The target is a bacterial DUF6980 domain-containing protein.

Target sequence: MAFSLVLTDEPSYVKEHCCAEMSEQVNMAFSGAESPLLGSTDKRIYWSPVFNEYGLICQPSAEILQIRHCPFCGSRLPESRRDEWFERLEKEGWKIWGDPIPSELLSHDWK

Starting minibinder sequence: NRRRELIRQFRELEQNVRDLARLFNARVRPAGEAAPGGGYLVEVPALEEEREPLIVEVLDPEALKYMAQLAAKMRTVRAEIAAQ

The two are predicted to dock like this:
């Protein structure tokens, strides 16, 4: 199949987060699912390394509800870099109909 | 060869779909599979017309915009491949 379901094993990049419980949650691997968001009942929080944003994983819809504070320690979480990411992509002239997304923009240290 | 270049372009668009789905935590499933619910649905064509398309379930409106644009372009490229 030229385009198969992607099961992403996210934690090739791991960092310490605001507390040990947050780190454990965001670094937890998804279990055996066609979608990273549907495969684990123990993982409640997702962290996007590229956007540096945190969200609650909602079941069964697999919605992500962004959070602004850590539910374990109360620390304020960083602002999402999502808008900056899209501005950078567009400034670099990326055209969705033929250009691959630059690999540096898929890395956590794109900025 | 024009046809071969169009197939290459289609494959690059497929990779962009995969990359955006990962960034936005979008679910990707075959079109015939029952949907569990939630989100906007974008049908992504397969290169081979007899192959079942994929459904990308997207919760984020920005992701929906880009995913829909990718899918539309993929349909156009596939039609051009068929015209070769």
């Amino acid at each position: 199949m030229a385009f198969s379901l992607v099961l992403t094993d996210e934690p090739s990049y791991v960092k310490e987060h605001c507390c040990a419980e947050m780190s454990e949650q965001v670094n937890m691997a998804f279990s055996g699912a066609e979608s990273p968001l549907l495969g684990s009942t123990d993982k409640r929080i997702y962290w996007s390394p590229v956007f540096n944003e945190y969200g609650l994983i909602c079941q069964p819809s697999a919605e992500i509800l962004q959070i602004r504070h850590c539910p374990f320690c109360g620390s304020r979480l960083p602002e999402s870099r999502r808008d900056e990411w899209f501005e950078r992509l567009e400034k670099e002239g990326w055209k969705i109909w033929g250009d691959p997304i630059p690999s540096e923009l898929l890395s956590h240290d794109w900025k | 060869n024009r046809r071969r270049e169009l197939i290459r372009q289609f494959r690059e668009l497929e990779q962009n779909v995969r990359d955006l789905a990962r960034l936005f935590n979008a679910r990707v499933r075959p079109a015939g599979e029952a949907a569990p619910g939630g989100g906007y649905l974008v049908e992504v064509p397969a290169l081979e017309e007899e192959r079942e398309p994929l459904i990308v379930e997207v919760l984020d409106p920005e992701a929906l915009k880009y995913m829909a644009q990718l899918a539309a372009k993929m349909r156009t490229v596939r039609a051009e491949i068929a015209a070769q």

All structures and binding effects described here are computed predictions, not experimental measurements.

## Step 1: L54→Y and K73→A

Binder L54, on strand 3, rests against target F3, while K73, on helix 2, lies against target W97. The double change is predicted to be roughly neutral for binding, so the starting design remains the incumbent, the best design so far.

Y54 keeps the contact with target F3, and the short A73 only grazes target W97. Neither original side chain seems essential, although opposing effects could be cancelling.

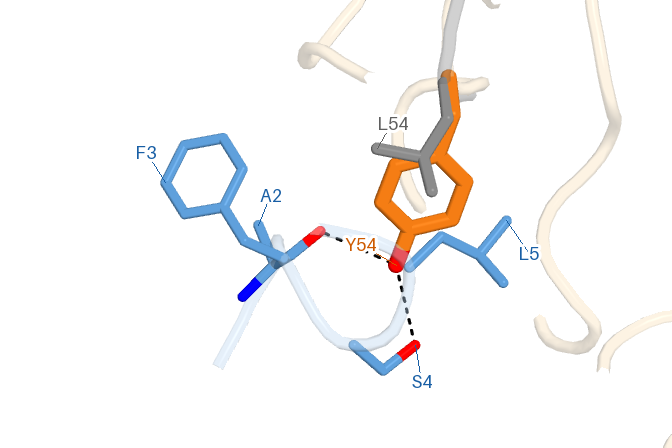
L54→Y near target A2, F3, S4 and L5, with the old binder laid onto the new pose, the old side chain gray, the new one orange and target residues blue. The close-ups each come from a single predicted structure, whose polar contacts are dashed; the text goes by what most predictions agree on, which may be fewer bonds.

## Step 2: L13→P and F24→A

On the binder's helix 1, L13 touches target W97, and F24 sits among target F51, R82 and F86. Relative to the incumbent, predicted affinity decreases after these changes, and both are dropped.

The variant cannot be placed reliably on the target. Proline tends to disrupt a helix, and alanine gives up the surface of an aromatic ring, so either could be responsible.

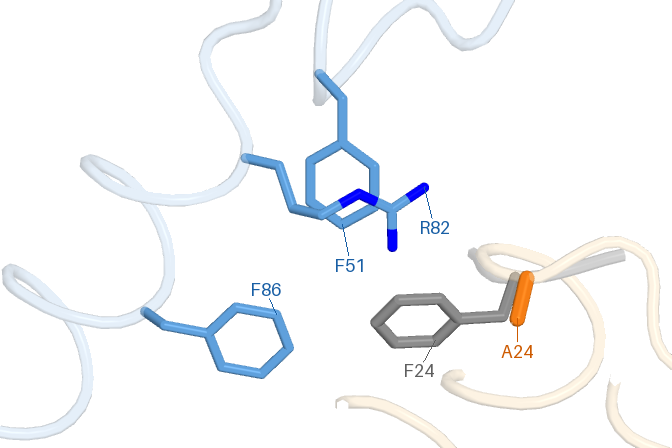
F24→A near target F51, R82 and F86, with the variant overlaid on the incumbent's pose.

## Step 3: N16→D and N25→G

Binder N16, on helix 1, hydrogen-bonds to the backbone of target D99 and I101. N25, in the following loop, leans on target Y46. Placed in the incumbent, the pair shifts predicted binding unfavorably and is not kept.

No dependable binding arrangement emerges. Asparagine's amide can donate hydrogen bonds to backbone carbonyls, which charged aspartate cannot do. Glycine may add to the cost by removing a side chain and loosening the loop.

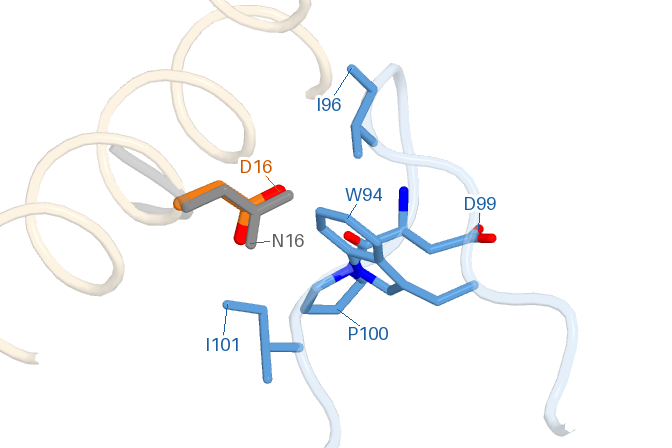
N16→D near target W94, D99 and I101, with the variant overlaid on the incumbent's pose.

## Step 4: E12→Q and F24→L

Binder E12, on helix 1, only brushes target G98 and P100, while F24 contacts target F51, R82 and F86. Our model estimates that these changes boost binding, and both enter the incumbent.

The binder shifts, and Q12 settles against target G98, D99 and P100. L24 retains only target F51. Binder L20 trades target I101 for W85, N25 gains target L7, and R18 and L54 leave target F3. Removing a negative charge beside target D99 plausibly helps, but the two changes are not separated here.

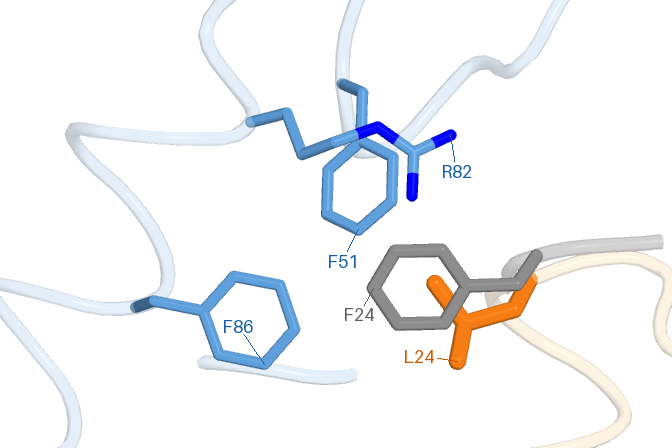
F24→L beside target F51, R82 and F86.

## Step 5: E62→R and K73→A

On the binder's helix 2, E62 touches target F86 and lies near the likewise negative target E90. K73 rests on target W97. In silico, these changes should raise affinity, and both are carried forward.

R62 keeps target F86 and forms a salt bridge with target D83, despite coming near the positive R82. A73 still reaches target W97. Exchanging repulsion for an ion pair is the likelier explanation, since K73→A also belongs to the neutral pair in step 1, though neither change is tested alone.

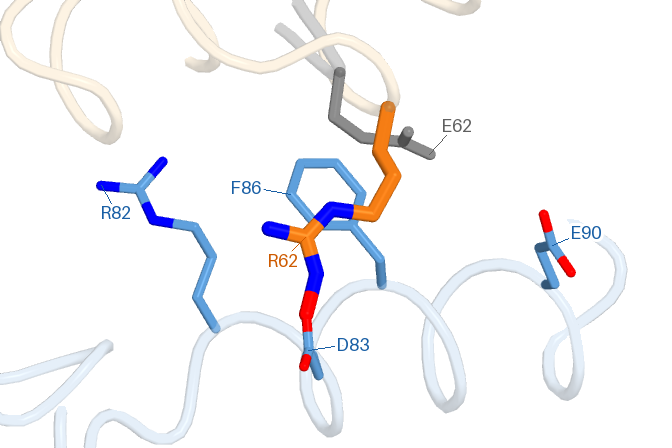
E62→R among target R82, D83, F86 and E90.

## Step 6: N16→Y and A73→L

Binder N16 now touches target W94 as well as bonding to the backbone of D99 and I101. Binder A73 meets target W97. The double change is predicted to hurt binding severely, and the incumbent stands.

The modelled complex is too uncertain to show new contacts. A bulky tyrosine probably cannot reproduce the hydrogen-bond geometry of a small amide, and leucine may also crowd target W97.

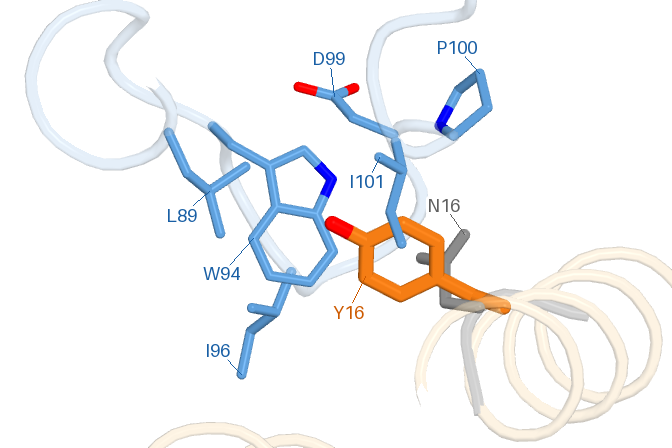
N16→Y near target W94, I96, D99 and I101, with the variant overlaid on the incumbent's pose.

## Step 7: L13→P and Q69→Y

Binder L13 contacts target W97, and Q69, on helix 2, contacts the neighboring target I96. Computed affinity falls far below that of the incumbent, so neither change stays.

The binder's position is again unresolved. Both variants containing P13 lose ground, as one would expect if proline, which lacks a backbone NH, distorts helix 1. The tyrosine's share is unknown.

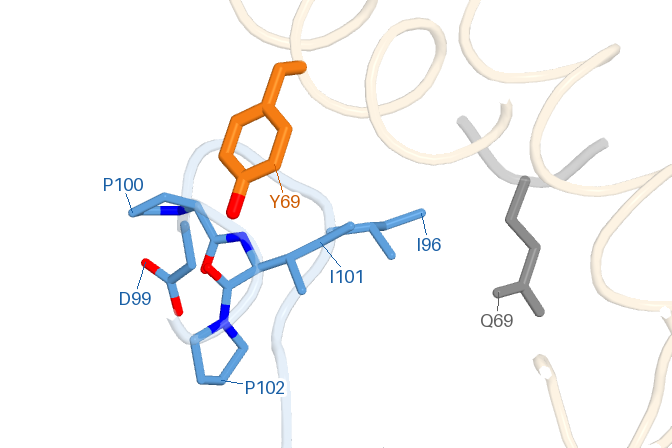
Q69→Y near target I96, D99 and I101, with the variant overlaid on the incumbent's pose.

## Step 8: Q9→M and N16→M

Both of these binder amides reach from helix 1 to hydrogen-bond with the target backbone, Q9 at W97 and N16 at D99 and I101. Introduced into the incumbent, the methionines shift predicted binding sharply for the worse and are discarded.

There is no trustworthy pose to inspect, but methionine's side chain cannot donate a hydrogen bond. All three replacements of N16 accompany losses, suggesting that this site needs a small, neutral amide, although each comes with a second change.

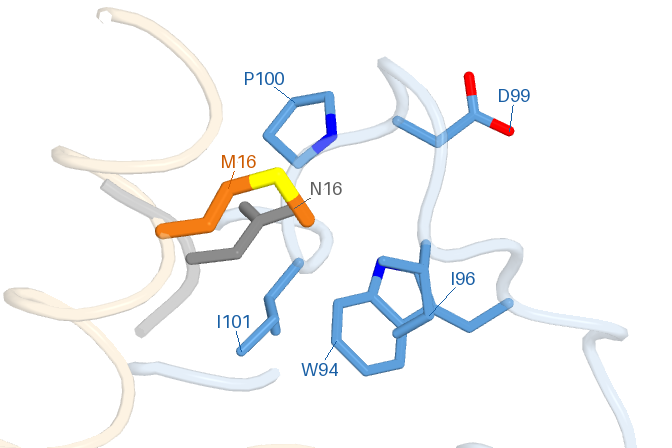
N16→M beside target W94, D99, P100 and I101.

## Step 9: L20→S and L23→M

On the binder's helix 1, L20 lies against target W85, and L23 nestles among target V50, F51 and W85. Our model estimates that the pair greatly diminishes binding, and the leucines stay.

How the variant would dock is unclear. Small, polar serine probably leaves this hydrophobic patch poorly covered, and flexible methionine may fit less snugly than branched leucine.

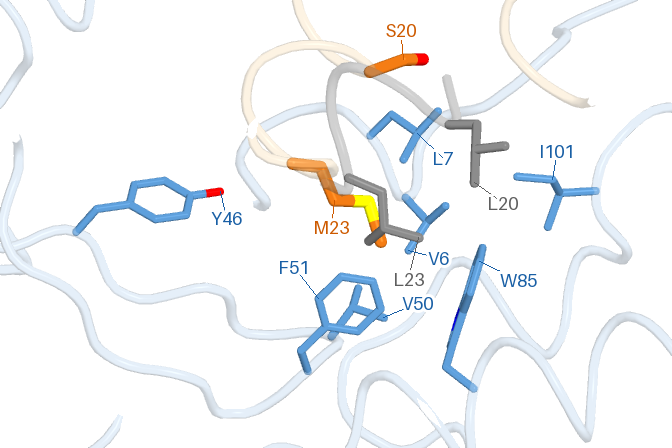
L20→S and L23→M near target V50, F51, W85 and I101.

## Step 10: E14→H and L20→K

Binder E14, on helix 1, has only a glancing contact with target F3, while L20 rests on target W85. Together the changes are expected to hurt binding badly, and they are set aside.

No reliable contacts can be read from this variant. Lysine would bring a charge into largely nonpolar surroundings. Taken with the serine variant, this suggests that binder position 20 needs a hydrophobic side chain, though H14 may contribute.

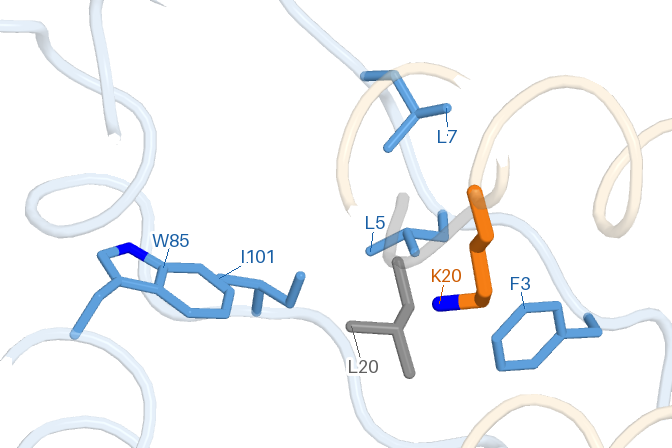
L20→K near target L5, L7, W85 and I101.

## Step 11: L24→F and L59→D

Binder L24, which reverts to its starting residue, touches only target F51. L59, in a binder loop, lies against target E63. Predicted affinity increases over the incumbent, and this variant takes its place.

F24 spans target F51, R82, W85 and F86. Binder L20 returns from target W85 to I101, and D60 gains target F86. D59 sits near the like-charged target E63, which looks unfavorable, so the broader aromatic packing is the likelier source of the gain. If so, step 4 may succeed in spite of its leucine, but neither step isolates position 24.

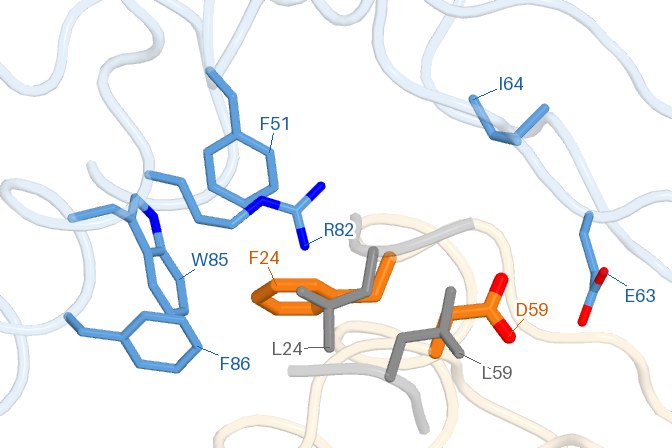
L24→F and L59→D with target F51, E63, R82, W85 and F86.

## Step 12: N25→L and R27→K

Binder N25 hydrogen-bonds to target Y46 and touches both Y46 and I64. R27, on the binder's strand 1, lies along target A62 and E63. The pair leaves modelled binding about where it was, and the incumbent is retained.

L25 loses the hydrogen bond but contacts target L7, Y46 and I64. K27 meets target F3 and L5 and bonds to the backbone of S61, while binder V28 forms a backbone hydrogen bond with target S4. The gains and losses appear to balance.

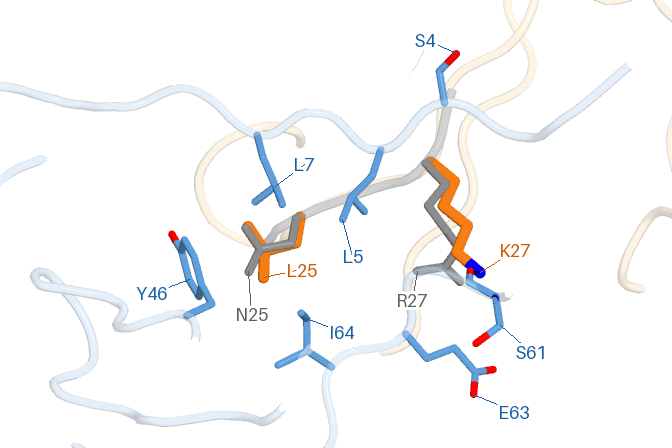
N25→L and R27→K among target L5, L7, Y46, S61 and I64.

## Step 13: R22→F and D59→Y

Binder R22, on helix 1, skims target L7 and T8, and D59 sits near the negative target E63. Our model estimates that these changes diminish binding, so they are dropped.

F22 contacts target L5 and L7, and Y59 lies along target S61, A62 and E63, bonding to the A62 backbone. These added contacts do not explain the decline. A possible cause lies elsewhere, as binder N16 loses its hydrogen bond to target I101.

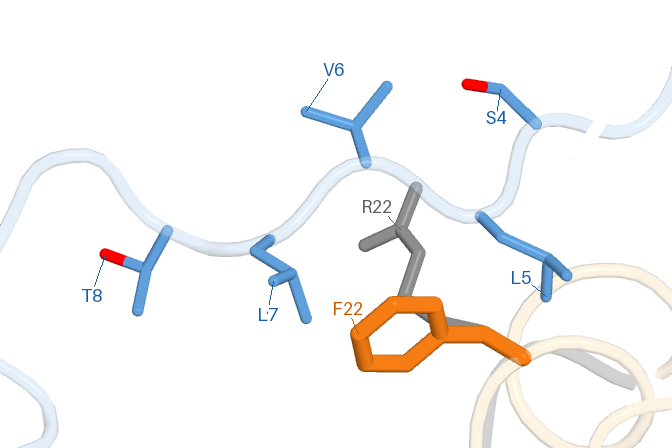
R22→F beside target L5, V6, L7 and T8.

## Step 14: R22→E and Y66→R

Binder R22 makes only slight contact with target L7 and T8, whereas Y66, on helix 2, lies against target F86, L89 and W94. In silico, the pair should leave affinity essentially unaltered, and the incumbent stays.

E22 remains peripheral, near target V6 and T8. R66 keeps target L89 and forms a salt bridge with E90, which may compensate for the lost aromatic contacts.

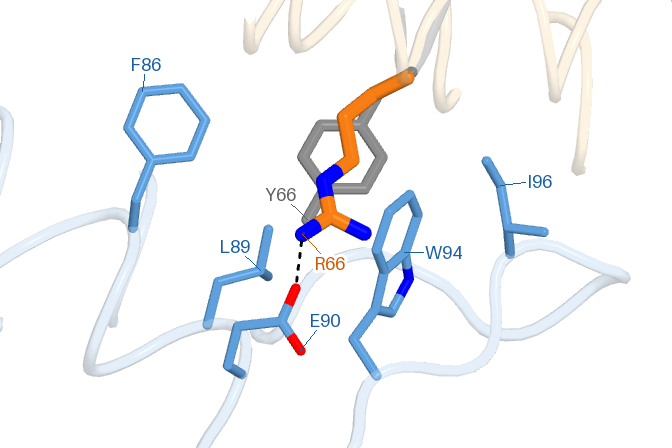
Y66→R near target F86, L89, E90 and W94.

## Step 15: A26→I and A63→M

Binder A26, in a loop, scarcely reaches target L5, and A63, on helix 2, just grazes target F86. The double change is predicted to hurt binding greatly, and both alanines remain.

I26 only brushes target V6, while M63 presses against target F86. Binder D59 is no longer close to target E63, and N16 again loses its bond to target I101. The larger side chains may nudge the binder out of position, although the contacts hardly account for so large a loss.

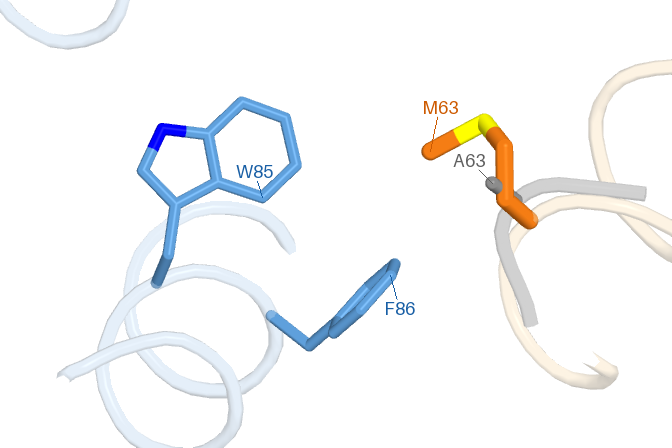
A63→M beside target W85 and F86.

## Step 16: L70→I and T76→I

On the binder's helix 2, L70 contacts target W94 and I96, and T76 lightly touches target W97. With the incumbent as reference, predicted affinity is roughly maintained, and the changes are not adopted.

I70 keeps the same partners, as suits a similar hydrophobic side chain. I76 sits more firmly against target W97, apparently to little net effect.

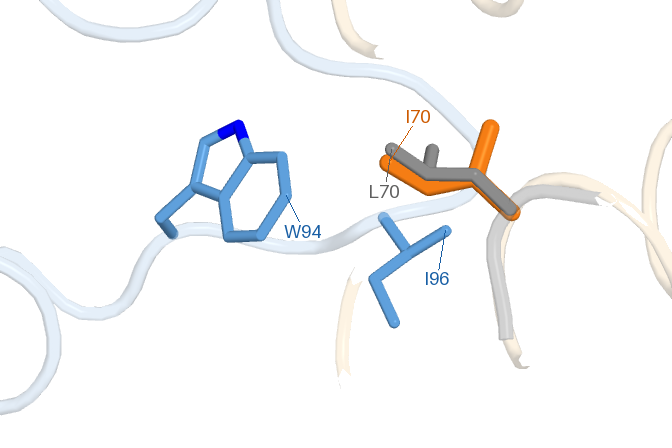
L70→I against target W94 and I96.

## The best design and what the target favors

The incumbent from step 11 is the best design overall, with far better predicted binding than the start. It carries E12→Q, L59→D, E62→R and K73→A, with F24 restored.

Final sequence: NRRRELIRQFRQLEQNVRDLARLFNARVRPAGEAAPGGGYLVEVPALEEEREPLIVEVDDPRALKYMAQLAAAMRTVRAEIAAQ

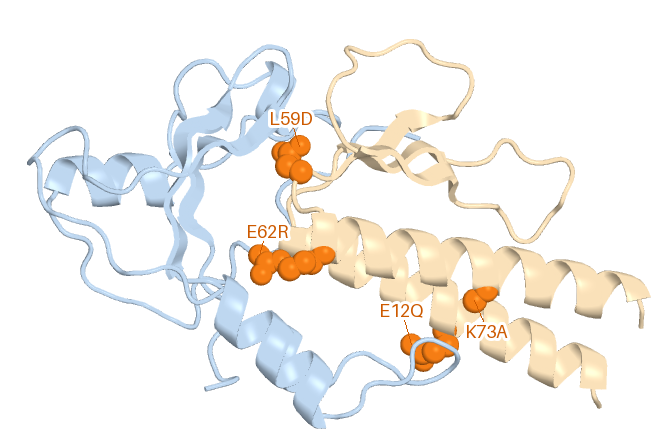
The final complex, with the target pale blue, the binder pale orange and side chains that differ from the start as orange spheres.

Because the changes come in pairs, preferences at single positions are inferences. The predictions favor a helix 1 that offers neutral amides to the target loop from W97 to I101: binder Q9 and N16 for backbone hydrogen bonds, and Q12 for packing without a negative charge. Further along, they favor hydrophobic L20 and L23 and an aromatic F24 against the patch formed by target V50, F51, W85, F86 and I101.

Beside that patch, the favored design pairs binder D60 with target R82 and binder R62 with target D83. Binder Y66, Q69, L70 and A73 cover target L89, W94, I96 and W97, with some latitude: arginine at 66 and isoleucine at 70 appear tolerated, as do the tested changes at binder positions 25, 27 and 54.

The predictions argue against proline in helix 1, replacing N16, polar or charged residues at binder position 20, alanine at 24, and enlarging 26 and 63 together. They favor preserving the N16 hydrogen bonds and the hydrophobic center over adding contacts at the edge.